# Swapping residues in a nanobody against a Flavobacterium T9SS protein

The target is a T9SS type A sorting domain-containing protein from Flavobacterium.

Target sequence: ATLDLFGTLAAYPNPTSGSFEIEIPTKDKEVTIELYNFGGQLVSAKNYVIENGKVQLTLENQPSGIYAAKIYFETPEYIKIIKK

Starting nanobody, numbered sequentially along the chain: QVQLQESGGGTVQPGGSLKLSCSAAPELARRIITWGWFRQAPGQEREFVAGIITILDSTYYADSVKGRFTISRDNAMNAVYLQMNSVKAEDTAVYYCAARRDLVRSDDPEDYDYWGQGTQVTVSS

Structure prediction before any mutation:
Amino acid sequence: ATLDLFGTLAAYPNPTSGSFEIEIPTKDKEVTIELYNFGGQLVSAKNYVIENGKVQLTLENQPSGIYAAKIYFETPEYIKIIKK
Amino acid sequence: QVQLQESGGGTVQPGGSLKLSCSAAPELARRIITWGWFRQAPGQEREFVAGIITILDSTYYADSVKGRFTISRDNAMNAVYLQMNSVKAEDTAVYYCAARRDLVRSDDPEDYDYWGQGTQVTVSS
Repeated sequence: ATLDLFGTLAAYPNPTSGSFEIEIPTKDKEVTIELYNFGGQLVSAKNYVIENGKVQLTLENQPSGIYAAKIYFETPEYIKIIKK
Repeated sequence: QVQLQESGGGTVQPGGSLKLSCSAAPELARRIITWGWFRQAPGQEREFVAGIITILDSTYYADSVKGRFTISRDNAMNAVYLQMNSVKAEDTAVYYCAARRDLVRSDDPEDYDYWGQGTQVTVSS
């Protein structure tokens, strides 16, 4: 409830082996999402097409570890992603 | 005006320990992505001490305090702490808590959006 300080969006599966999706409840057709590694360095910045309220993302070419997704949705939202 | 509140400052002997705290109201704390501690000694520029990117639990430190100071946060993420161990005379300064709404690592005071009023730490010699 009040312990989640980083927004209401969620990614699945999380942890992920590489591929994951995020549900984004919007009527917009597209959304910009940035992915950052554990050190806070930008590893990806893309505009994604939203299909059936979801976007598909990947970290296949990235090392295992903790990542953050910054989602430009109304106000920026943040999700922690764990890649195995 | 002042949106962060520091506490825990005071006088400590060289080699001693002190724990500083910084808090924000819940509505502000929910938007903070990175917390930092800075310090300023008389006649010096404000310098970075330690930071934490809360969503990543990623901590980072100035070389001058690495191994002696530890930054941490509470579970509700409304507060951060600076545990100061093995303090030295050069640690004497006003310590400032700072916060920003971005996860990019920064040791530059101009990149921080919110500040406390500061708390004095004096290492007596």

All structures and outcomes here are computed by a model, and none has been measured.

## Step 1: R31->F + D102->F

This pair is predicted to bind more weakly than the starting design, which remains the parent. Binder position 31, in CDR1, makes no lasting contact as either arginine or phenylalanine. In CDR3, D102 grazes the target's K70 and Y78, while F102 grazes only K70. Removing a negative charge near that lysine may be the cost, though the swaps are not tested separately.

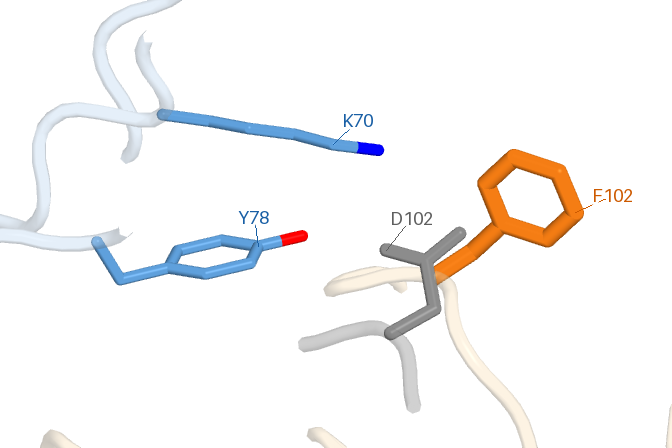
D102->F beside target K70 and Y78, with the old side chain gray, the new one orange and target residues blue. Only one of the repeated predictions is pictured each time, with dashes for its possible hydrogen bonds; only those that persist from model to model count as bonds in the text.

## Step 2: R30->E + R105->V

These swaps are predicted to weaken binding and are dropped. Binder position 30 has no stable contact before or after, and V105 in CDR3 loses the arginine's faint touch on target G39. Meanwhile, the binder's Y60 gains a hydrogen bond to the G39 backbone and its L103 reaches target A68, so the contacts don't explain the decline.

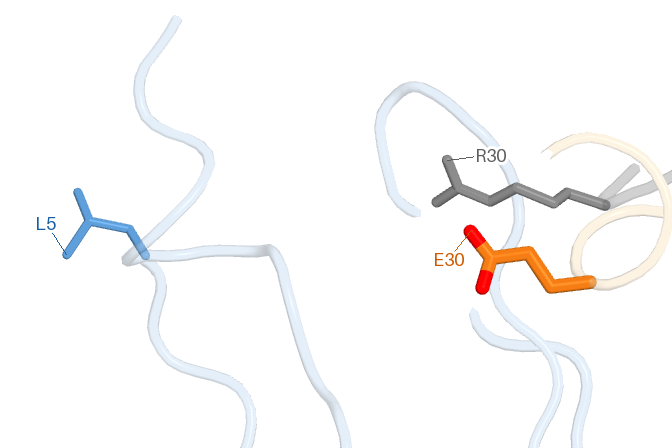
R30->E near target L5.

## Step 3: R100->H + R101->K

The variant is predicted to bind more tightly and becomes the parent. Neither residue at CDR3 position 100 engages the target, and K101 trades the arginine's backbone hydrogen bond to target Y78 for a glancing contact. Its neighbors take over: binder D102 and the backbone of L103 now both hydrogen-bond to Y78. The benefit is probably indirect, coming from how the loop settles.

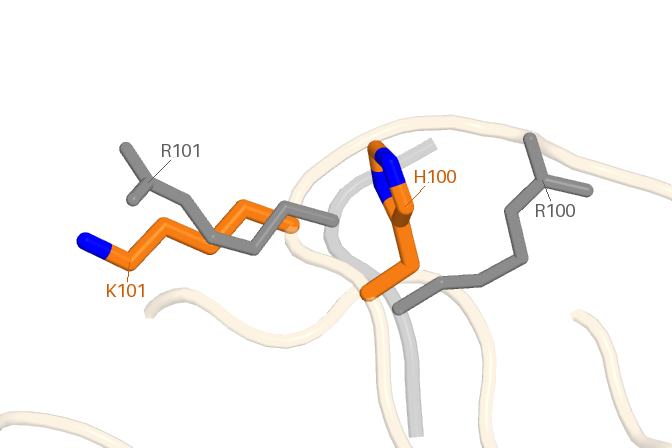
R101->K and R100->H, with no target residue close enough to draw.

## Step 4: I55->A + L56->E + L103->A

Predicted binding is much weaker, with no reliable pose, so the parent stays. In the parent's CDR2, I55 rests against target A68, Y78, I79 and K80, and L56 against N37, F38, I66, Y67 and A68. Binder L103 covers target Y36, G40 and Y78. Two alanines and a glutamate likely strip away too much nonpolar packing while pushing a charge against an oily surface.

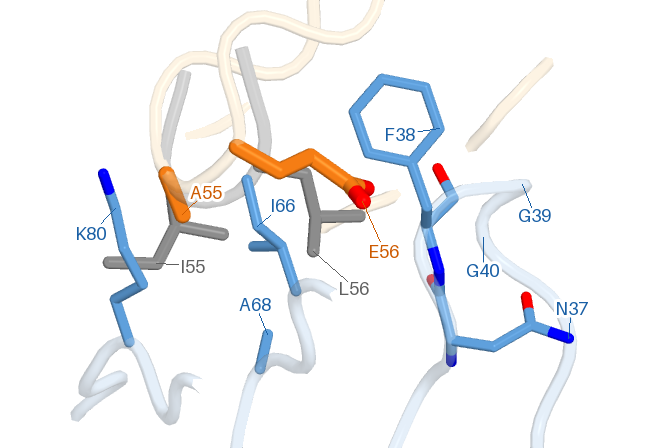
I55->A and L56->E laid onto the parent's pose, near target F38, I66, A68 and K80.

## Step 5: L56->S + S58->Q

This combination is predicted to weaken binding sharply and is discarded. The model cannot place it with confidence. The parent's S58, also in CDR2, lies against target F38 and hydrogen-bonds to its backbone. Glutamine may be too long to repeat that bond, and a small, polar S56 would leave much of the leucine's patch uncovered.

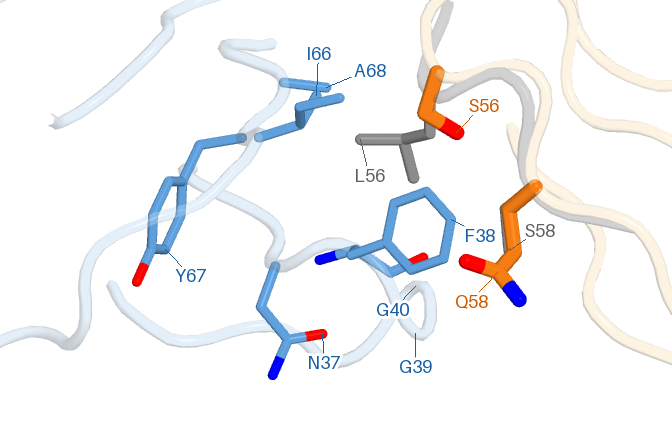
L56->S and S58->Q laid onto the parent's pose, near target F38, I66, Y67 and A68.

## Step 6: L56->R + D57->S

The pair is predicted to bind far more weakly, and without a dependable pose it goes no further. Binder D57 only brushes target F38 and K80, so the loss of L56 is the likelier problem. Arginine would bring a positive charge to the nonpolar patch around target I66, not far from K80.

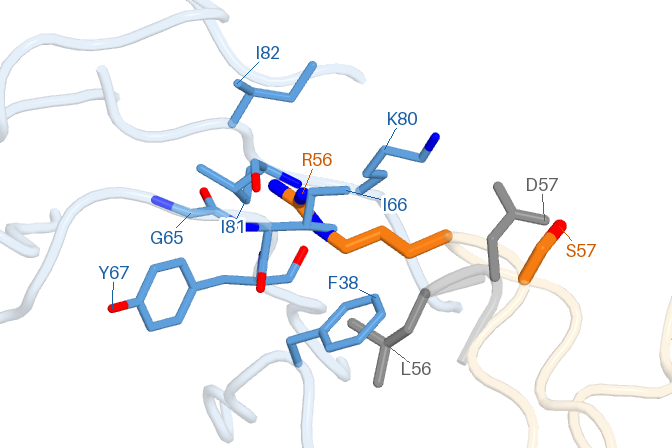
L56->R and D57->S laid onto the parent's pose, near target F38, I66, Y67 and K80.

## Step 7: D102->H + R105->Y

Binding is predicted to weaken greatly, and the parent holds. The variant's placement is uncertain. The parent's D102 forms a salt bridge with target K70 as well as its hydrogen bond to Y78, whereas R105 hardly reaches target G39. Histidine lacks the negative charge for that bridge, a plausible cause, although the bulky tyrosine could contribute.

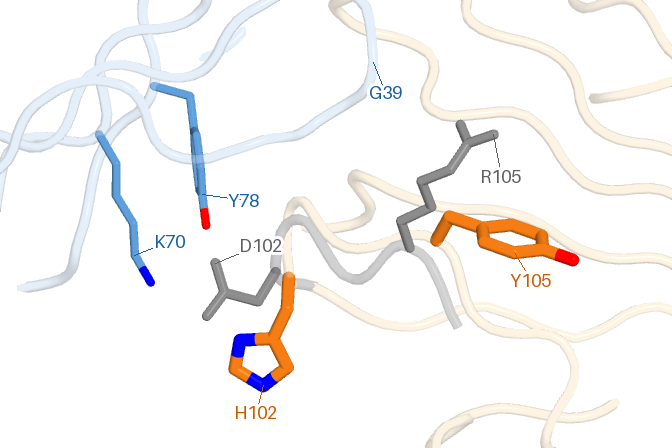
D102->H and R105->Y with target G39, K70 and Y78.

## Step 8: I55->A + S58->K

These two are predicted to bind much more weakly, yield no trustworthy pose and are left behind. Alanine probably cannot span the target surface from A68 to K80 as the binder's I55 does. Lysine, meanwhile, puts a long, charged chain where serine sits close to the backbone of target F38.

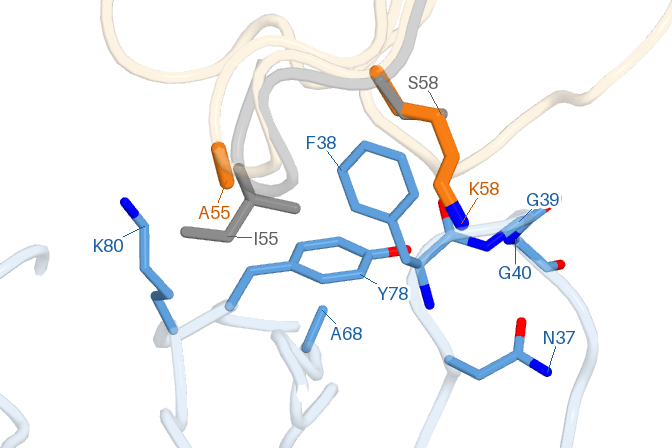
I55->A and S58->K laid onto the parent's pose, near target F38, A68, Y78 and K80.

## Step 9: L56->I + L103->Y

A large weakening of binding is predicted, with no settled pose, so neither swap is kept. Isoleucine preserves the size and oiliness of binder L56 but branches closer to the backbone. Tyrosine brings a rigid ring and a hydroxyl to the space L103 fills among target Y36, G40 and Y78. Shape may matter here as well as hydrophobicity.

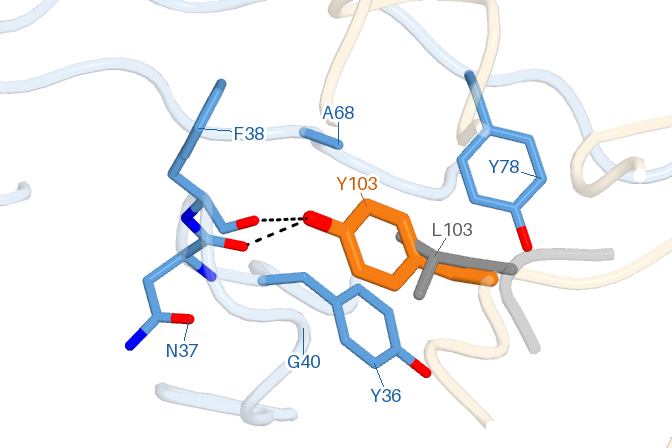
L103->Y among target Y36, G40, A68 and Y78.

## Step 10: I33->L + L103->F

The variant is predicted to bind more weakly and does not replace the parent. CDR1 position 33 leans on target Y78 with either side chain. Binder F103 keeps the leucine's packing partners and adds target A68, but loses the backbone hydrogen bond to Y78.

The pose also shifts. Binder D102 loses its own bond to Y78, I55 leaves target A68 and L56 leaves target N37. New packing, from binder M77 to target L5 and binder R105 to target G39, apparently fails to compensate.

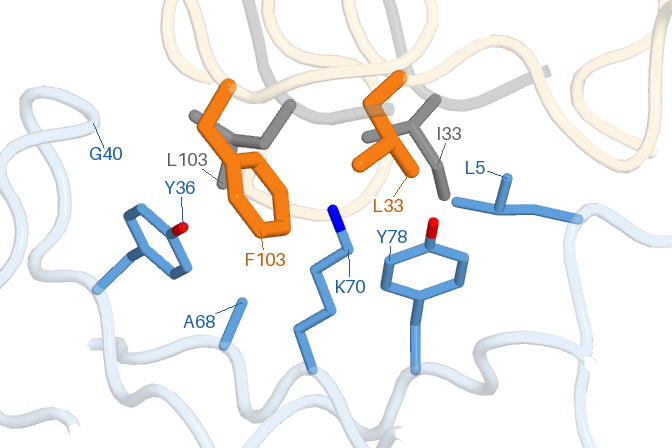
L103->F and I33->L with target L5, Y36, G40, A68 and Y78.

## Step 11: L56->I + K101->R + L103->K

Predicted binding is about unchanged, so the parent is retained. Binder I56 keeps target F38, I66 and A68, loses N37 and Y67, and adds K80. Position 101 still just skims target Y78, and K103 makes no lasting contact.

In a shifted pose, binder I55 loses target A68 and D102 loses its bond to target Y78. But the D102 backbone now hydrogen-bonds to target K70, while binder V104 and R105 meet target Y36 and G40, respectively. CDR3 seems able to regroup without L103. Since I56 is tolerated here, the tyrosine becomes the stronger suspect in step 9.

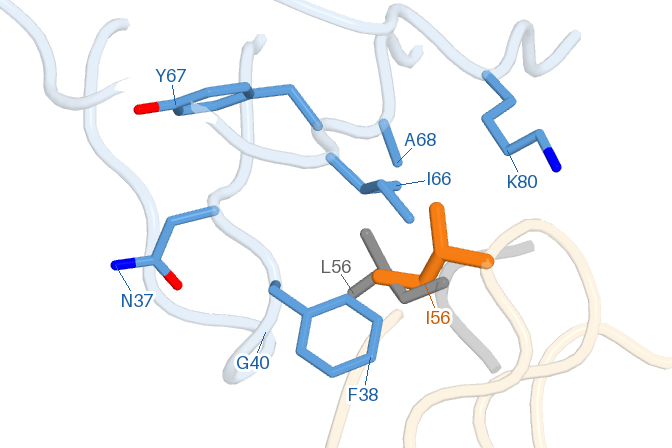
L56->I near target F38, I66, A68 and K80.

## Step 12: I55->P + D57->I + R105->I

This trio is predicted to weaken binding severely and is set aside, with no credible pose. Binder D57 and R105 have only marginal contacts to lose. Proline at 55, however, would give up some of the isoleucine's reach toward target Y78 and I79, and could distort the CDR2 backbone.

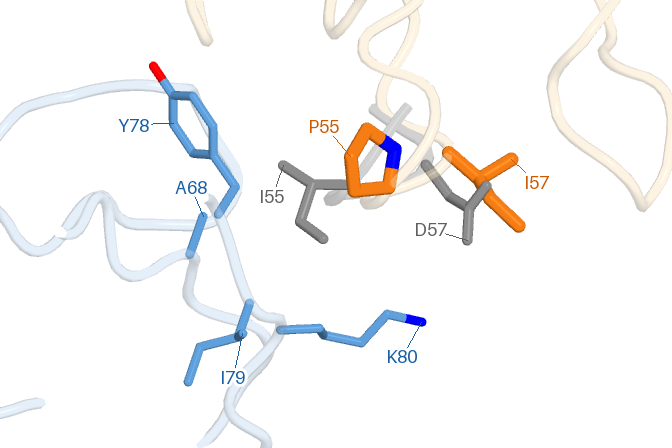
I55->P and D57->I laid onto the parent's pose, near target A68, Y78, I79 and K80.

## Step 13: S58->W + R105->I

The result is predicted to bind far more weakly, and the parent stands. No convincing pose emerges. Tryptophan cannot reproduce the short hydroxyl of binder S58 and probably crowds the target's F38 loop. I105 also appeared in step 12, so it cannot be cleared of blame.

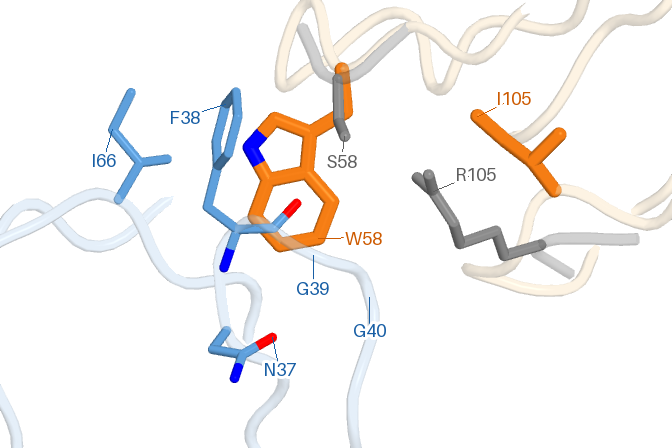
S58->W and R105->I laid onto the parent's pose, near target F38, G39 and G40.

## Step 14: L28->R + R31->I

These CDR1 swaps are predicted to strengthen binding, and both carry forward. Position 28 stays off the target, but I31 packs against target F6, where the arginine had no stable contact. Binder I33, T54 and I55 also gain contact with that ring, suggesting a small hydrophobic cluster.

Phenylalanine at 31 made no such contact in step 1, albeit with a different parent and partner swap, so oiliness alone may not suffice.

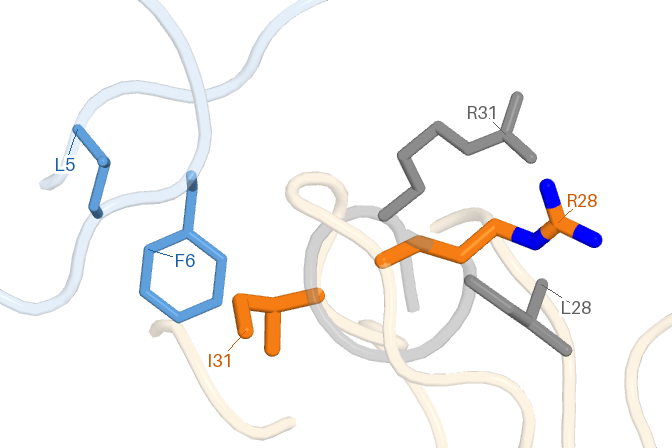
R31->I and L28->R near target L5 and F6.

## Step 15: Y60->F + K101->I + R105->D

Tighter binding is predicted, making this the new parent. Without the tyrosine's hydroxyl, F60 in CDR2 settles against target G39, whose lack of a side chain can let a ring approach closely. Binder I101 lightly touches target Y78, which K101 no longer did, and D105 gives up the arginine's slight contact with G39. The F60 packing is the clearest new contact, but no variant isolates its contribution.

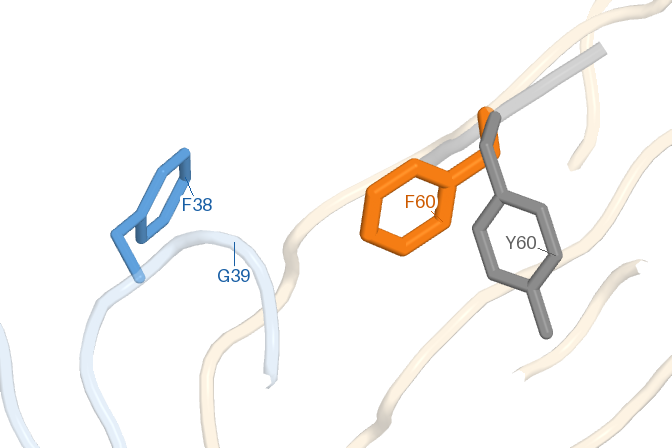
Y60->F beside target F38 and G39.

## Step 16: I55->W + D102->R

The pair is predicted to bind much more weakly and is not kept. The model finds no firm placement. Binder I55 now sits among target F6, A68, Y78, I79 and K80, where tryptophan may not fit. R102 would replace the salt bridge to target K70 with two neighboring positive charges.

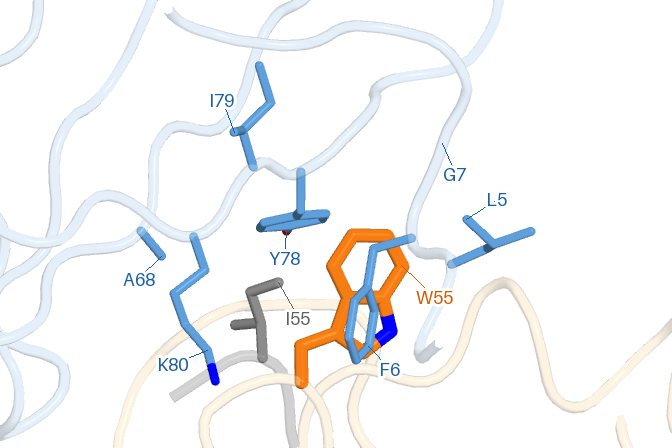
I55->W laid onto the parent's pose, near target F6, A68, Y78, I79 and K80.

## Step 17: I53->V + T54->G + L56->H

These CDR2 swaps are predicted to weaken binding drastically, leaving the pose unresolved and the parent in place. Binder I53 scarcely meets target G40, but T54 packs against target F6. Glycine removes that side chain and may loosen the loop, while histidine is probably too polar for the leucine's place beside target F38 and I66.

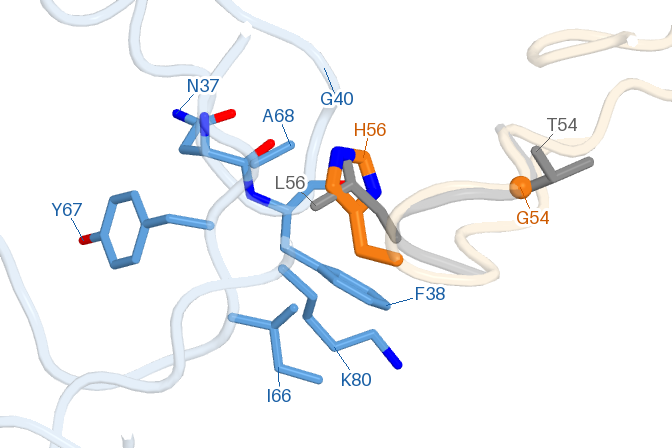
L56->H and T54->G laid onto the parent's pose, near target F38, I66, Y67 and A68.

## Step 18: L56->V + S58->R

Predicted binding is again far weaker, with no reliable pose, and both swaps are dropped. Valine is shorter than the binder's L56 and may not reach across to target I66 and Y67. Arginine is another large replacement for the serine that bonds to the backbone of target F38.

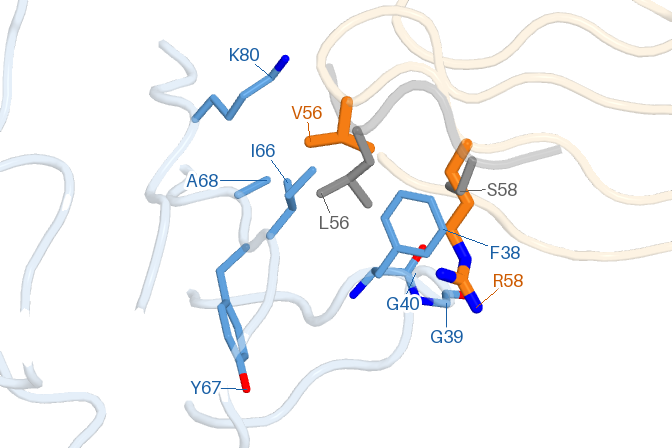
L56->V and S58->R laid onto the parent's pose, near target F38, I66, Y67 and A68.

## What this target wants from a binder

The best design comes from step 15: QVQLQESGGGTVQPGGSLKLSCSAAPERARIIITWGWFRQAPGQEREFVAGIITILDSTFYADSVKGRFTISRDNAMNAVYLQMNSVKAEDTAVYYCAAHIDLVDSDDPEDYDYWGQGTQVTVSS

It differs from the start by L28->R + R31->I + Y60->F + R100->H + R101->I + R105->D. It is predicted to bind much more tightly, with a confidently modelled interface.

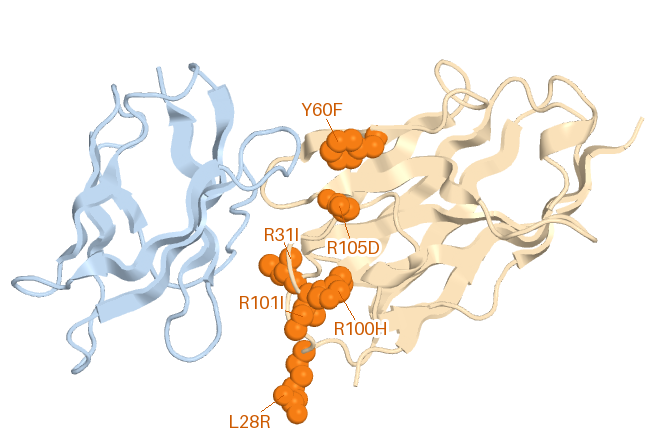
The final complex, with the target pale blue, the binder pale orange and side chains that differ from the start as orange spheres.

The predictions favor medium-sized aliphatic side chains at the heart of CDR2: I55 against target F6, A68 and Y78 through K80, and L56 against target F38, I66, Y67 and A68. Beside them, a small S58 bonds to the target's F38 backbone and F60 lies on G39. Binder I31, I33, T54 and framework N75 help surround target F6.

In CDR3, they favor an acidic D102 paired with target K70 and bonded to Y78, plus L103 across target Y36, G40 and Y78, though a shifted pose can manage without that leucine. At the edges, binder R30 meets target T75, and framework R73 forms a salt bridge with target D4, which also lies near the like-charged binder D57.

Every swap was made in combination, so individual blame is inferred. Still, the predictions argue against shrinking or enlarging binder I55, putting polar or charged residues at 56, adding bulk at 58, removing the acid at 102, or placing a ring at 103. They favor keeping that core and refining the positions around it.